Client: Which surface of the target does this binder cover?

Consultant: The target is Methyltransferase type 11, and the binder, an 82-residue minibinder, lays two helices across its N-terminal segment and a neighbouring patch of phenylalanines, prolines and glycines. Every structure and effect here comes from computer prediction, with no laboratory measurement behind it.

Client: Here is the target sequence: MWNARYDRPDYLFGRDPAAFLVAQAGHIPDASRVLVVADGEGRNSVHLAGLGHEVTAFDAAPNAVDKARKLAAEKGVAVDFHEADIFAWDWAAAPVDAVVAIFIQFMGPGPRAEVFAGLDAALKPGGVLLLHGYAPRQVGYGTGGPPAEANMYELEMLRAAFPGYAVLHAADYDAEIDEGPGHSGRSGLIDFVARKPG

And here is the starting design: MRRYSAEEREAARQVLRALELRDFELIDENWYLRRRIRELRRAGSGSRRAARRLRRLIRATNREMRELERIYAVIYRAYIRQ

A model of the two together, with the target as the first chain:
Amino acid sequence: MWNARYDRPDYLFGRDPAAFLVAQAGHIPDASRVLVVADGEGRNSVHLAGLGHEVTAFDAAPNAVDKARKLAAEKGVAVDFHEADIFAWDWAAAPVDAVVAIFIQFMGPGPRAEVFAGLDAALKPGGVLLLHGYAPRQVGYGTGGPPAEANMYELEMLRAAFPGYAVLHAADYDAEIDEGPGHSGRSGLIDFVARKPG
Amino acid sequence: MRRYSAEEREAARQVLRALELRDFELIDENWYLRRRIRELRRAGSGSRRAARRLRRLIRATNREMRELERIYAVIYRAYIRQ
Repeated sequence: MWNARYDRPDYLFGRDPAAFLVAQAGHIPDASRVLVVADGEGRNSVHLAGLGHEVTAFDAAPNAVDKARKLAAEKGVAVDFHEADIFAWDWAAAPVDAVVAIFIQFMGPGPRAEVFAGLDAALKPGGVLLLHGYAPRQVGYGTGGPPAEANMYELEMLRAAFPGYAVLHAADYDAEIDEGPGHSGRSGLIDFVARKPG
Repeated sequence: MRRYSAEEREAARQVLRALELRDFELIDENWYLRRRIRELRRAGSGSRRAARRLRRLIRATNREMRELERIYAVIYRAYIRQ
């Protein structure tokens, strides 16, 4: 499904970082090791590399990864890109200082719990999680995201999923976004930025 | 050059959303089937017949997802790509 959507000359989600990432990347210590989950076409990973971070990124779609490599070359930055299935990623192999997971809501609660455990396992003690996606009301807006409420985020669910984390920023809000053909218009959004216990 | 009206393109987007919803259902189903296989393996002498059945179901979900991708690409290219 996703690989075919990326088989186009333009960037499906744009070439610029998510507004959430621009606003919240300051929580990541300078020159950190960062994992970008389900990176897609590289808009977020390339931005983080441009800020001076050592970035690893993966996506399951080979067309997306190819375009991400092109974007990194165009911006003159280096990112360690991988074609990988999120359900097969070895989360604990190389712990990082920050994990960035933006619009990774292509799964329901069961698979999501496995992925969220992976995000935690990838983080060093004291590391920072940057998590962003759609709230359930987004399904009614029709301006992007999966058509399934069960895949969406609520702040209480996120707090419960990462027990003991120190919450640095959390928000449930509407905003007008323009992040490519797939993410444009009035959107119901969830921000969750939290530090893993030391 | 536009071949279709805005109304026709919106109807195509609705079909694409339905294909996407089905694809997400298959992703979840595939994950639960794989979890069931892991549970059988942990149980030790679990039924080899049950594991073979689950693997057949996983292959069926993979076939359907590939077919959904082909259909999606055709509709997307015809109605959405400009």

What happens with binder Asp28 to Ile in the first helix, plus Ala73 to Ile in the second?

Consultant: That variant is expected to be a much weaker binder, so the starting sequence remains the working design. Asp28 hydrogen-bonds to the backbone of target Gly108 and rests against Pro111, while Ala73 only grazes target Ala4. The variant cannot be placed reliably on the target. Losing the hydrogen bond is a plausible cause, but either substitution could be responsible.

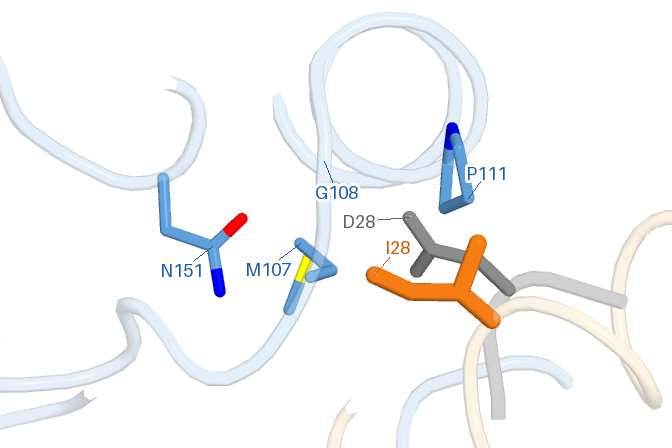
Binder Asp28 to Ile near target Gly108 and Pro111, with the old side chain gray, the new one orange and target residues blue. In every panel, a dashed line is a polar contact in that particular model; the text counts only contacts that most of the models share.

Client: What about Tyr76 to Gln, in the binder's second helix?

Consultant: The predicted effect is positive, and Gln76 enters the working design. Tyrosine hydrogen-bonds to target Arg8, whereas glutamine bonds to the backbone of target Ala4. A flexible amide engaging the main chain may make a steadier anchor than a bond to a mobile arginine.

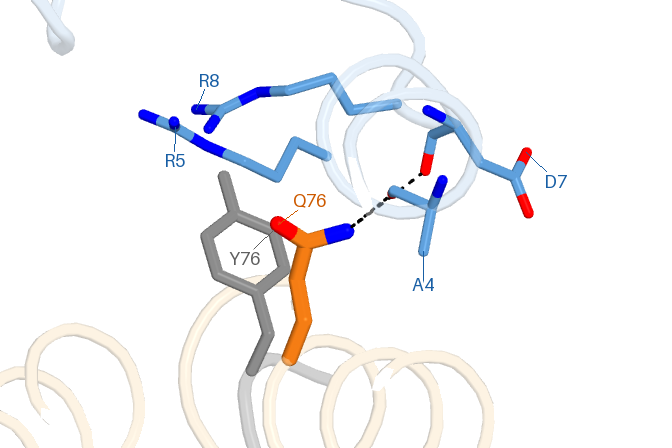
Binder Tyr76 to Gln, with target Ala4, Arg5, Asp7 and Arg8.

Client: And Glu69 to His, on the same helix?

Consultant: It is a far poorer predicted binder, so Glu69 stays. Glutamate lies against target Met1 and Ala4 and hydrogen-bonds to the Ala4 backbone. With histidine, no dependable arrangement of the complex emerges. The shorter, stiffer side chain probably cannot reproduce that backbone bond.

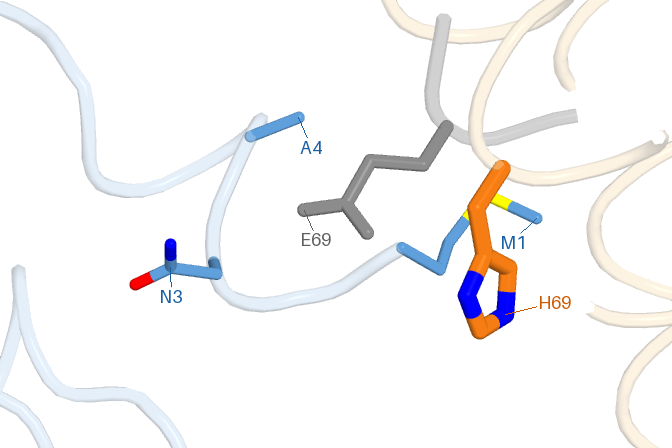
Binder Glu69 to His beside target Met1, Asn3 and Ala4.

Client: How does Leu19 to Phe fare, in the binder's first helix?

Consultant: The predicted effect is neutral, and Leu19 is kept. Both side chains merely brush target Met1, so the larger ring seems to find nothing more to hold.

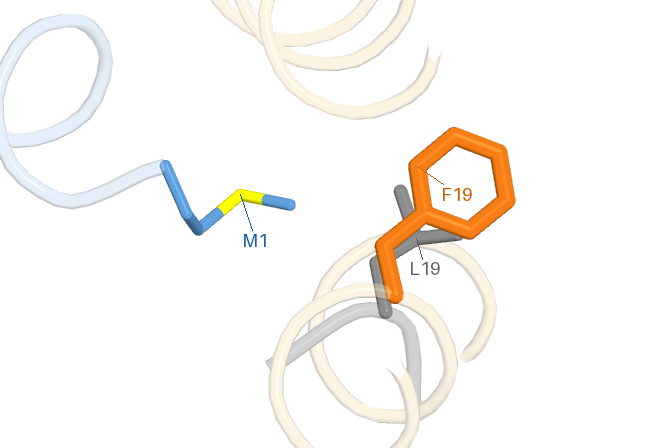
Binder Leu19 to Phe beside target Met1.

Client: What of its neighbour, Glu20 to Ala?

Consultant: This variant is expected to be a weaker binder and is set aside. Glu20 forms a salt bridge with target Arg5, while alanine manages only a glancing contact with target Met1. The missing charge pair is the likely cost.

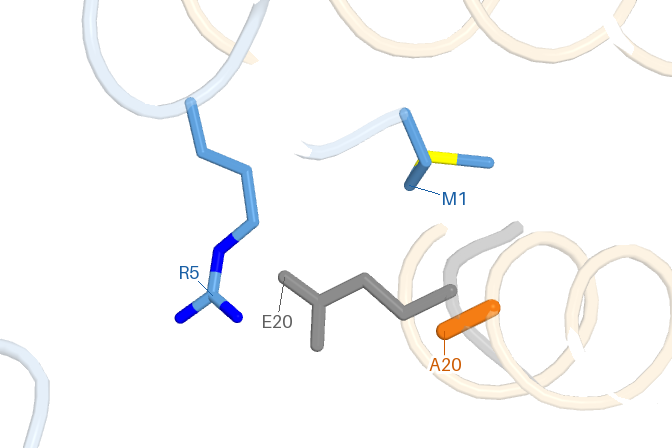
Binder Glu20 to Ala, with target Met1 and Arg5.

Client: Suppose binder Asp28 to Leu comes together with Gln76 to Val?

Consultant: The predicted effect is strongly negative, and neither is adopted. These nonpolar side chains cannot make the hydrogen bonds that Asp28 and Gln76 form with the target backbone at Gly108 and Ala4, and the variant has no trustworthy placement. Both variants replacing Asp28 fare badly, which suggests it matters, though neither isolates it.

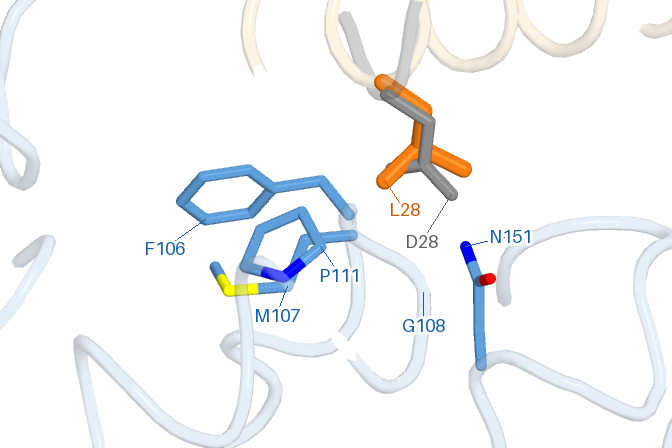
Binder Asp28 to Leu, overlaid on the earlier design's pose, near target Met107, Gly108 and Pro111.

Client: What does Arg17 to Val do, in the binder's first helix?

Consultant: Predicted binding is about the same, so Arg17 remains. Arginine skims target Gly142, and valine settles against target Pro147 instead. That new nonpolar contact brings no evident benefit.

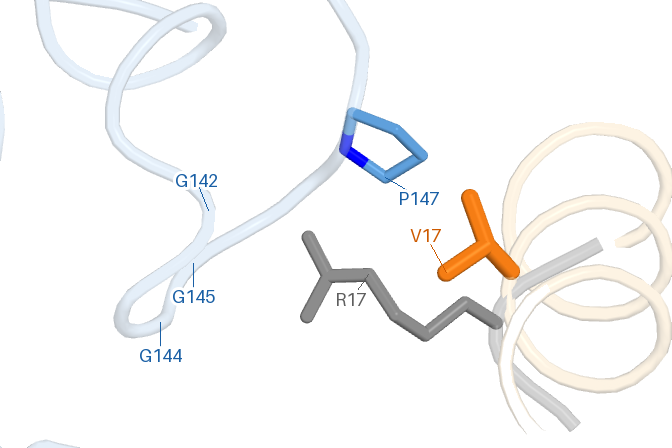
Binder Arg17 to Val near target Gly142 and Pro147.

Client: And binder Phe24 to Tyr in the first helix, with Leu57 to Ala in the second?

Consultant: That is a better predicted binder, and both substitutions join the working design. Tyr24 keeps the ring's contacts with target Phe106, Pro146 and Pro147 and adds Trp2. Aromatic rings generally sit well against prolines. Position 57 has no lasting contact with the target either way, so tyrosine is the likelier contributor, but the pair cannot be separated.

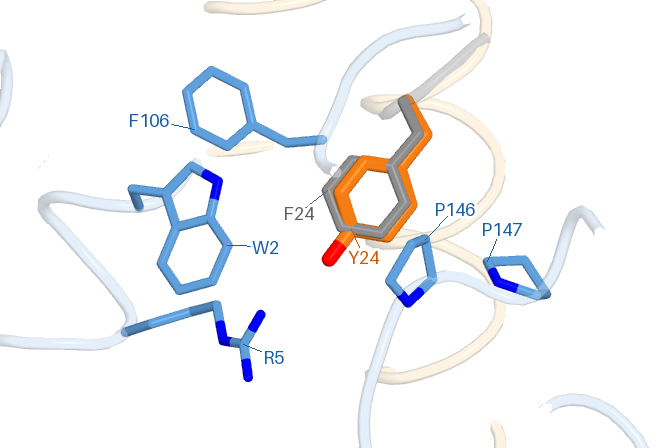
Binder Phe24 to Tyr among target Trp2, Phe106, Pro146 and Pro147.

Client: How about Ala78 to Glu, late in the binder's second helix?

Consultant: It is expected to bind about equally well, and Ala78 stays. Neither residue engages the target consistently, so the added charge apparently has no partner there.

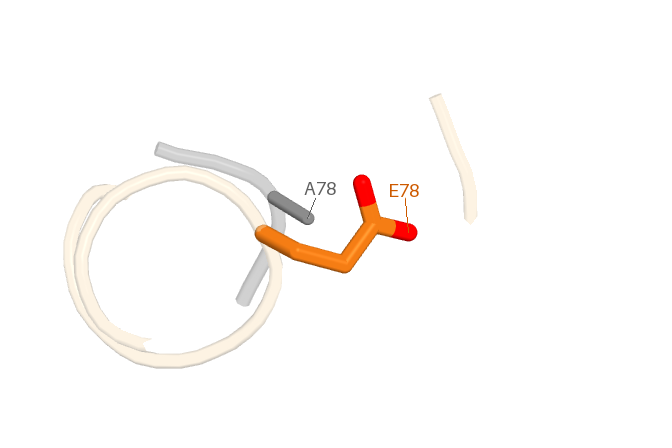
Binder Ala78 to Glu, with no target residue close enough to draw.

Client: And Ser47 to Gly, in the loop between the binder's helices?

Consultant: The predicted effect is neutral, leaving Ser47 in place. Glycine allows a loop more freedom, but neither residue holds a contact with the target.

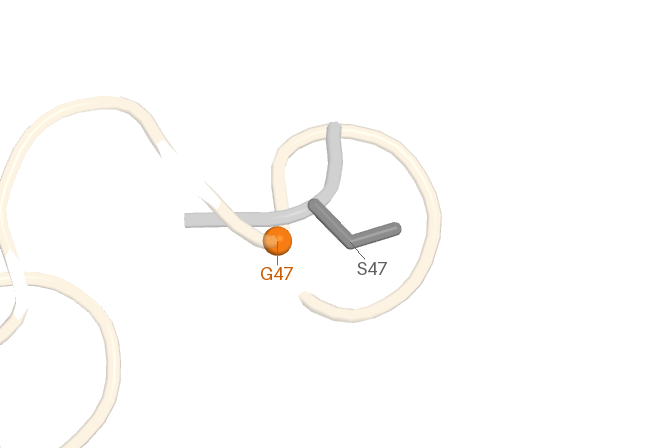
Binder Ser47 to Gly, with no target residue within drawing range.

Client: What does Leu19 to Phe do now that the binder carries Tyr24 and Ala57?

Consultant: Again it is a comparable predicted binder, and Leu19 is retained. Either residue still just grazes target Met1. Elsewhere, binder Gln76 gains a hydrogen bond to the backbone of target Asp7, without apparent advantage.

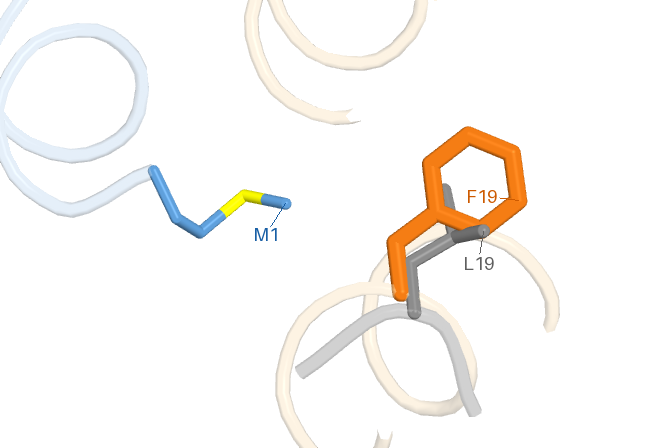
Binder Leu19 to Phe next to target Met1.

Client: What happens with Trp31 to Gln, in the binder's first helix?

Consultant: A much weaker binder is expected, so Trp31 stays. Tryptophan spreads over target Phe87, Gly110, Pro111 and Glu114, and hydrogen-bonds to Glu114. Glutamine keeps only Phe87 and Pro111, and binder Tyr32 loses its own contact with Pro111. The patch seems to need the broad indole ring, which offers both surface and a hydrogen-bond donor.

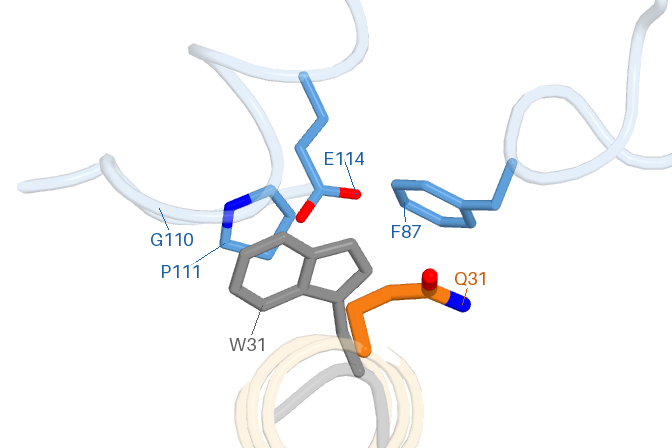
Binder Trp31 to Gln against target Phe87, Gly110, Pro111 and Glu114.

Client: And Arg81 to Ser, in the binder's C-terminal tail?

Consultant: Predicted binding is essentially unchanged, and serine is not adopted. Arg81 lies against target Arg8, which serine hardly reaches. Lost packing may offset any relief from separating two positive charges.

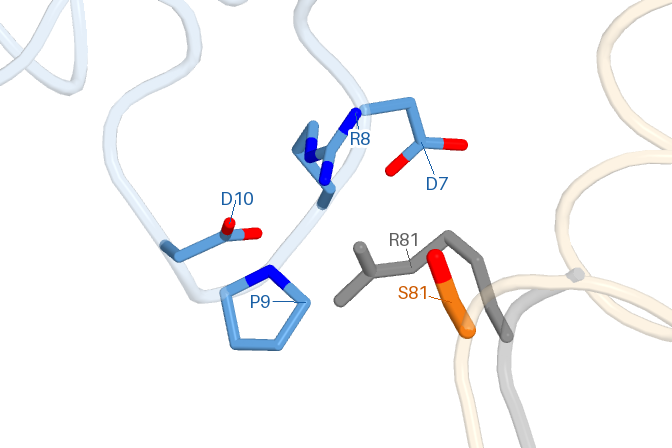
Binder Arg81 to Ser near target Asp7, Arg8 and Pro9.

Client: What about Leu21 to Val with Trp31 to Leu, both in the binder's first helix?

Consultant: The variant is a far poorer predicted binder and is dropped. Val21 still meets target Pro147, as leucine does. Leu31 retains target Phe87 and Pro111 but loses Gly110 and Glu114, and binder Tyr32 again leaves Pro111. A new salt bridge from binder Arg81 to target Asp7 does not compensate. The resemblance to Gln31 points to the missing tryptophan, although Val21 may contribute.

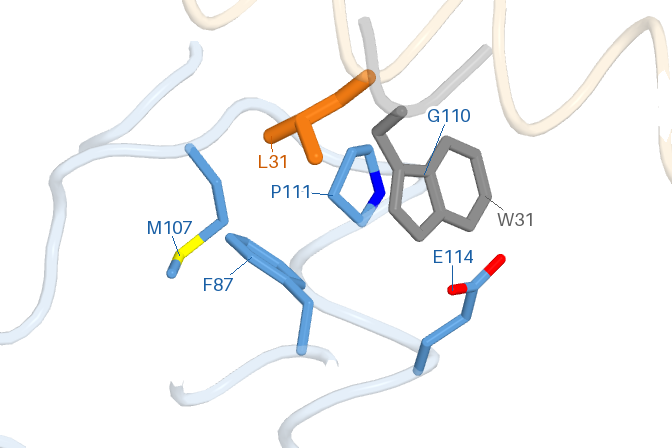
Binder Trp31 to Leu, with target Phe87, Gly110, Pro111 and Glu114.

Client: How do binder Asp23 to Thr and Glu69 to Leu fare, one on each helix?

Consultant: Their predicted effect is strongly negative, so the working design stands. Thr23 gives up aspartate's contact with target Met1. Leu69 keeps Met1 but loses target Ala4, including the backbone hydrogen bond. The binder shifts: its Glu20 reaches target Pro147, while its Ile27, Tyr72 and Gln76 lose their links to target Phe87, Met1 and Ala4 respectively. Alongside the histidine result, this suggests Glu69 helps set the binder's position, though Thr23 may share the blame.

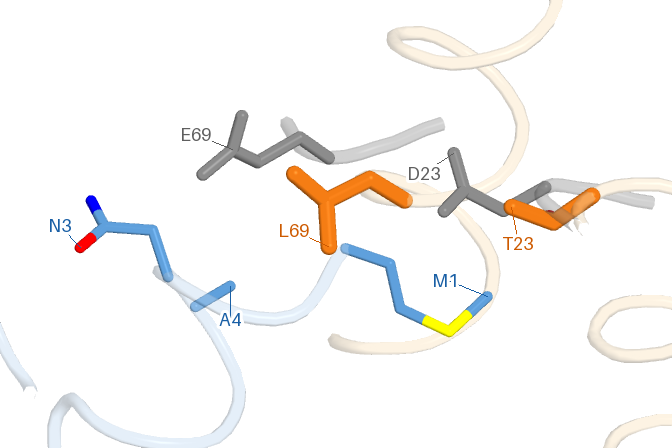
Binder Glu69 to Leu and Asp23 to Thr around target Met1, Asn3 and Ala4.

Client: And Arg81 to Leu, back in the binder's tail?

Consultant: This is expected to be a stronger binder, and Leu81 is carried forward. Like arginine, leucine rests against target Arg8. Since serine makes no difference, removing the charge seems insufficient by itself. Leucine probably helps by removing it while preserving the packing.

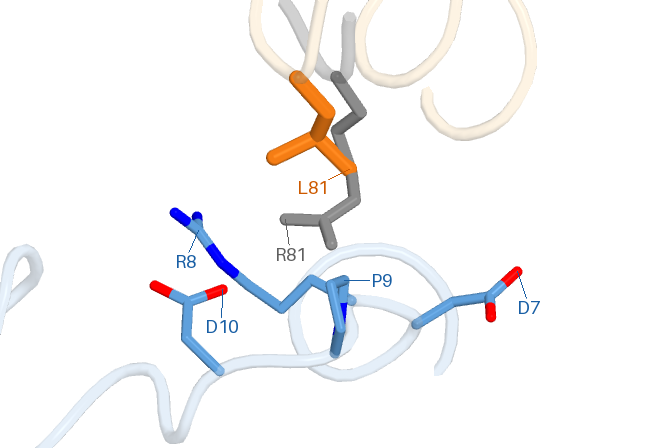
Binder Arg81 to Leu near target Asp7, Arg8 and Pro9.

Client: What comes of Arg17 to Ala with Leu21 to Ala, a turn apart on the binder's first helix?

Consultant: The predicted effect is positive, and the working design takes both. Position 17 has no stable target contact before or after, and position 21 goes from leaning on target Pro147 to scarcely reaching it. The contacts do not explain this gain.

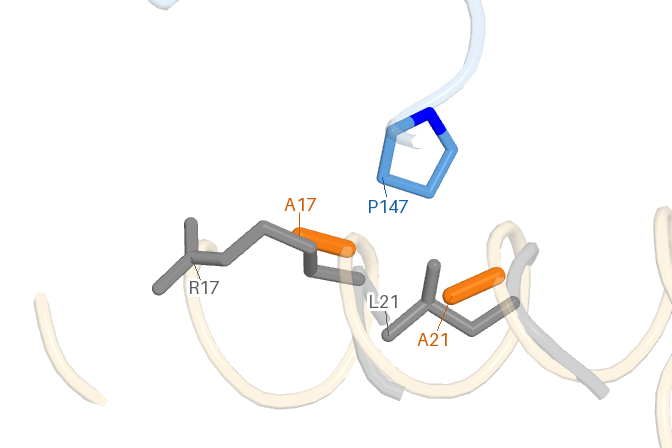
Binder Leu21 to Ala and Arg17 to Ala, with target Pro147.

Client: And Tyr72 to Arg with Ala73 to Leu, on the binder's second helix?

Consultant: That is a poorer predicted binder, so neither is kept. Tyr72 covers target Met1, Ala4 and Arg5, whereas arginine loses Met1 and puts a positive charge near Arg5. Binder Leu68 also leaves Met1. Leu73 gains packing against target Ala4 and Asp7, and binder Glu69 adds packing and a backbone hydrogen bond at target Asn3. Repulsion and reduced coverage of Met1 may outweigh those gains, but neither substitution is tested alone.

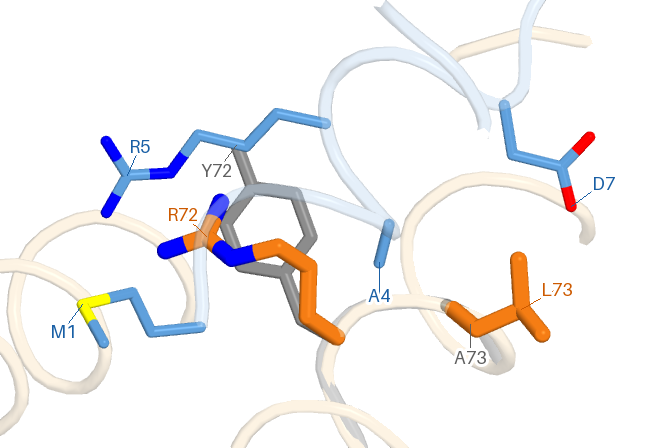
Binder Tyr72 to Arg and Ala73 to Leu, with target Met1, Ala4, Arg5 and Asp7.

Client: Which design comes out best overall?

Consultant: The working design as it now stands: MRRYSAEEREAARQVLAALEARDYELIDENWYLRRRIRELRRAGSGSRRAARRLRRAIRATNREMRELERIYAVIQRAYILQ

It carries Arg17 to Ala, Leu21 to Ala, Phe24 to Tyr, Leu57 to Ala, Tyr76 to Gln and Arg81 to Leu. It is a far better predicted binder than the start, with a confidently modelled interface.

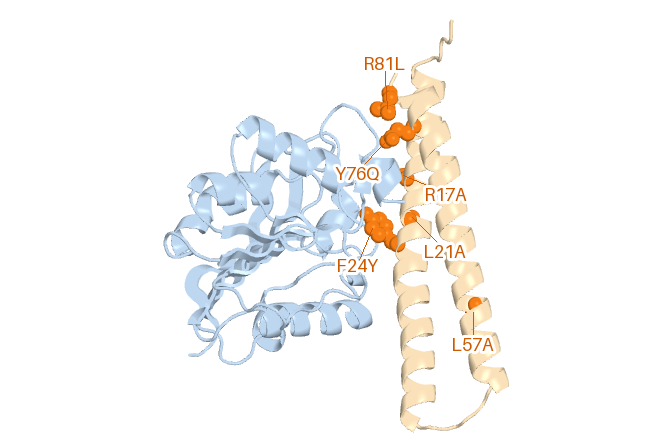
The whole final complex, with the target pale blue, the binder pale orange and side chains that differ from the start as orange spheres.

Client: So what does this target want from a binder?

Consultant: On the binder's first helix, the predictions favor aromatic rings over the target's prolines: tryptophan at 31 on Pro111 and its surroundings, and tyrosine at 24 on Phe106, Pro146 and Pro147. In the final design, that tyrosine also hydrogen-bonds to target Arg5. They favor glutamate at 20 to pair with Arg5 and, less certainly, aspartate at 28 for the target's Gly108 backbone. Binder Ile27 meets target Phe87 and binder Arg38 pairs with target Glu114, but neither is varied.

On the second helix and tail, they favor glutamate at 69 and glutamine at 76 to bond with the target's N-terminal backbone, probably tyrosine at 72 across Met1, Ala4 and Arg5, and leucine at 81 against target Arg8. The substitutions at binder positions 19, 47 and 78 offer little. The predictions argue against shrinking binder Trp31, replacing the polar anchors with nonpolar side chains and, more tentatively, placing a positive charge beside target Arg5.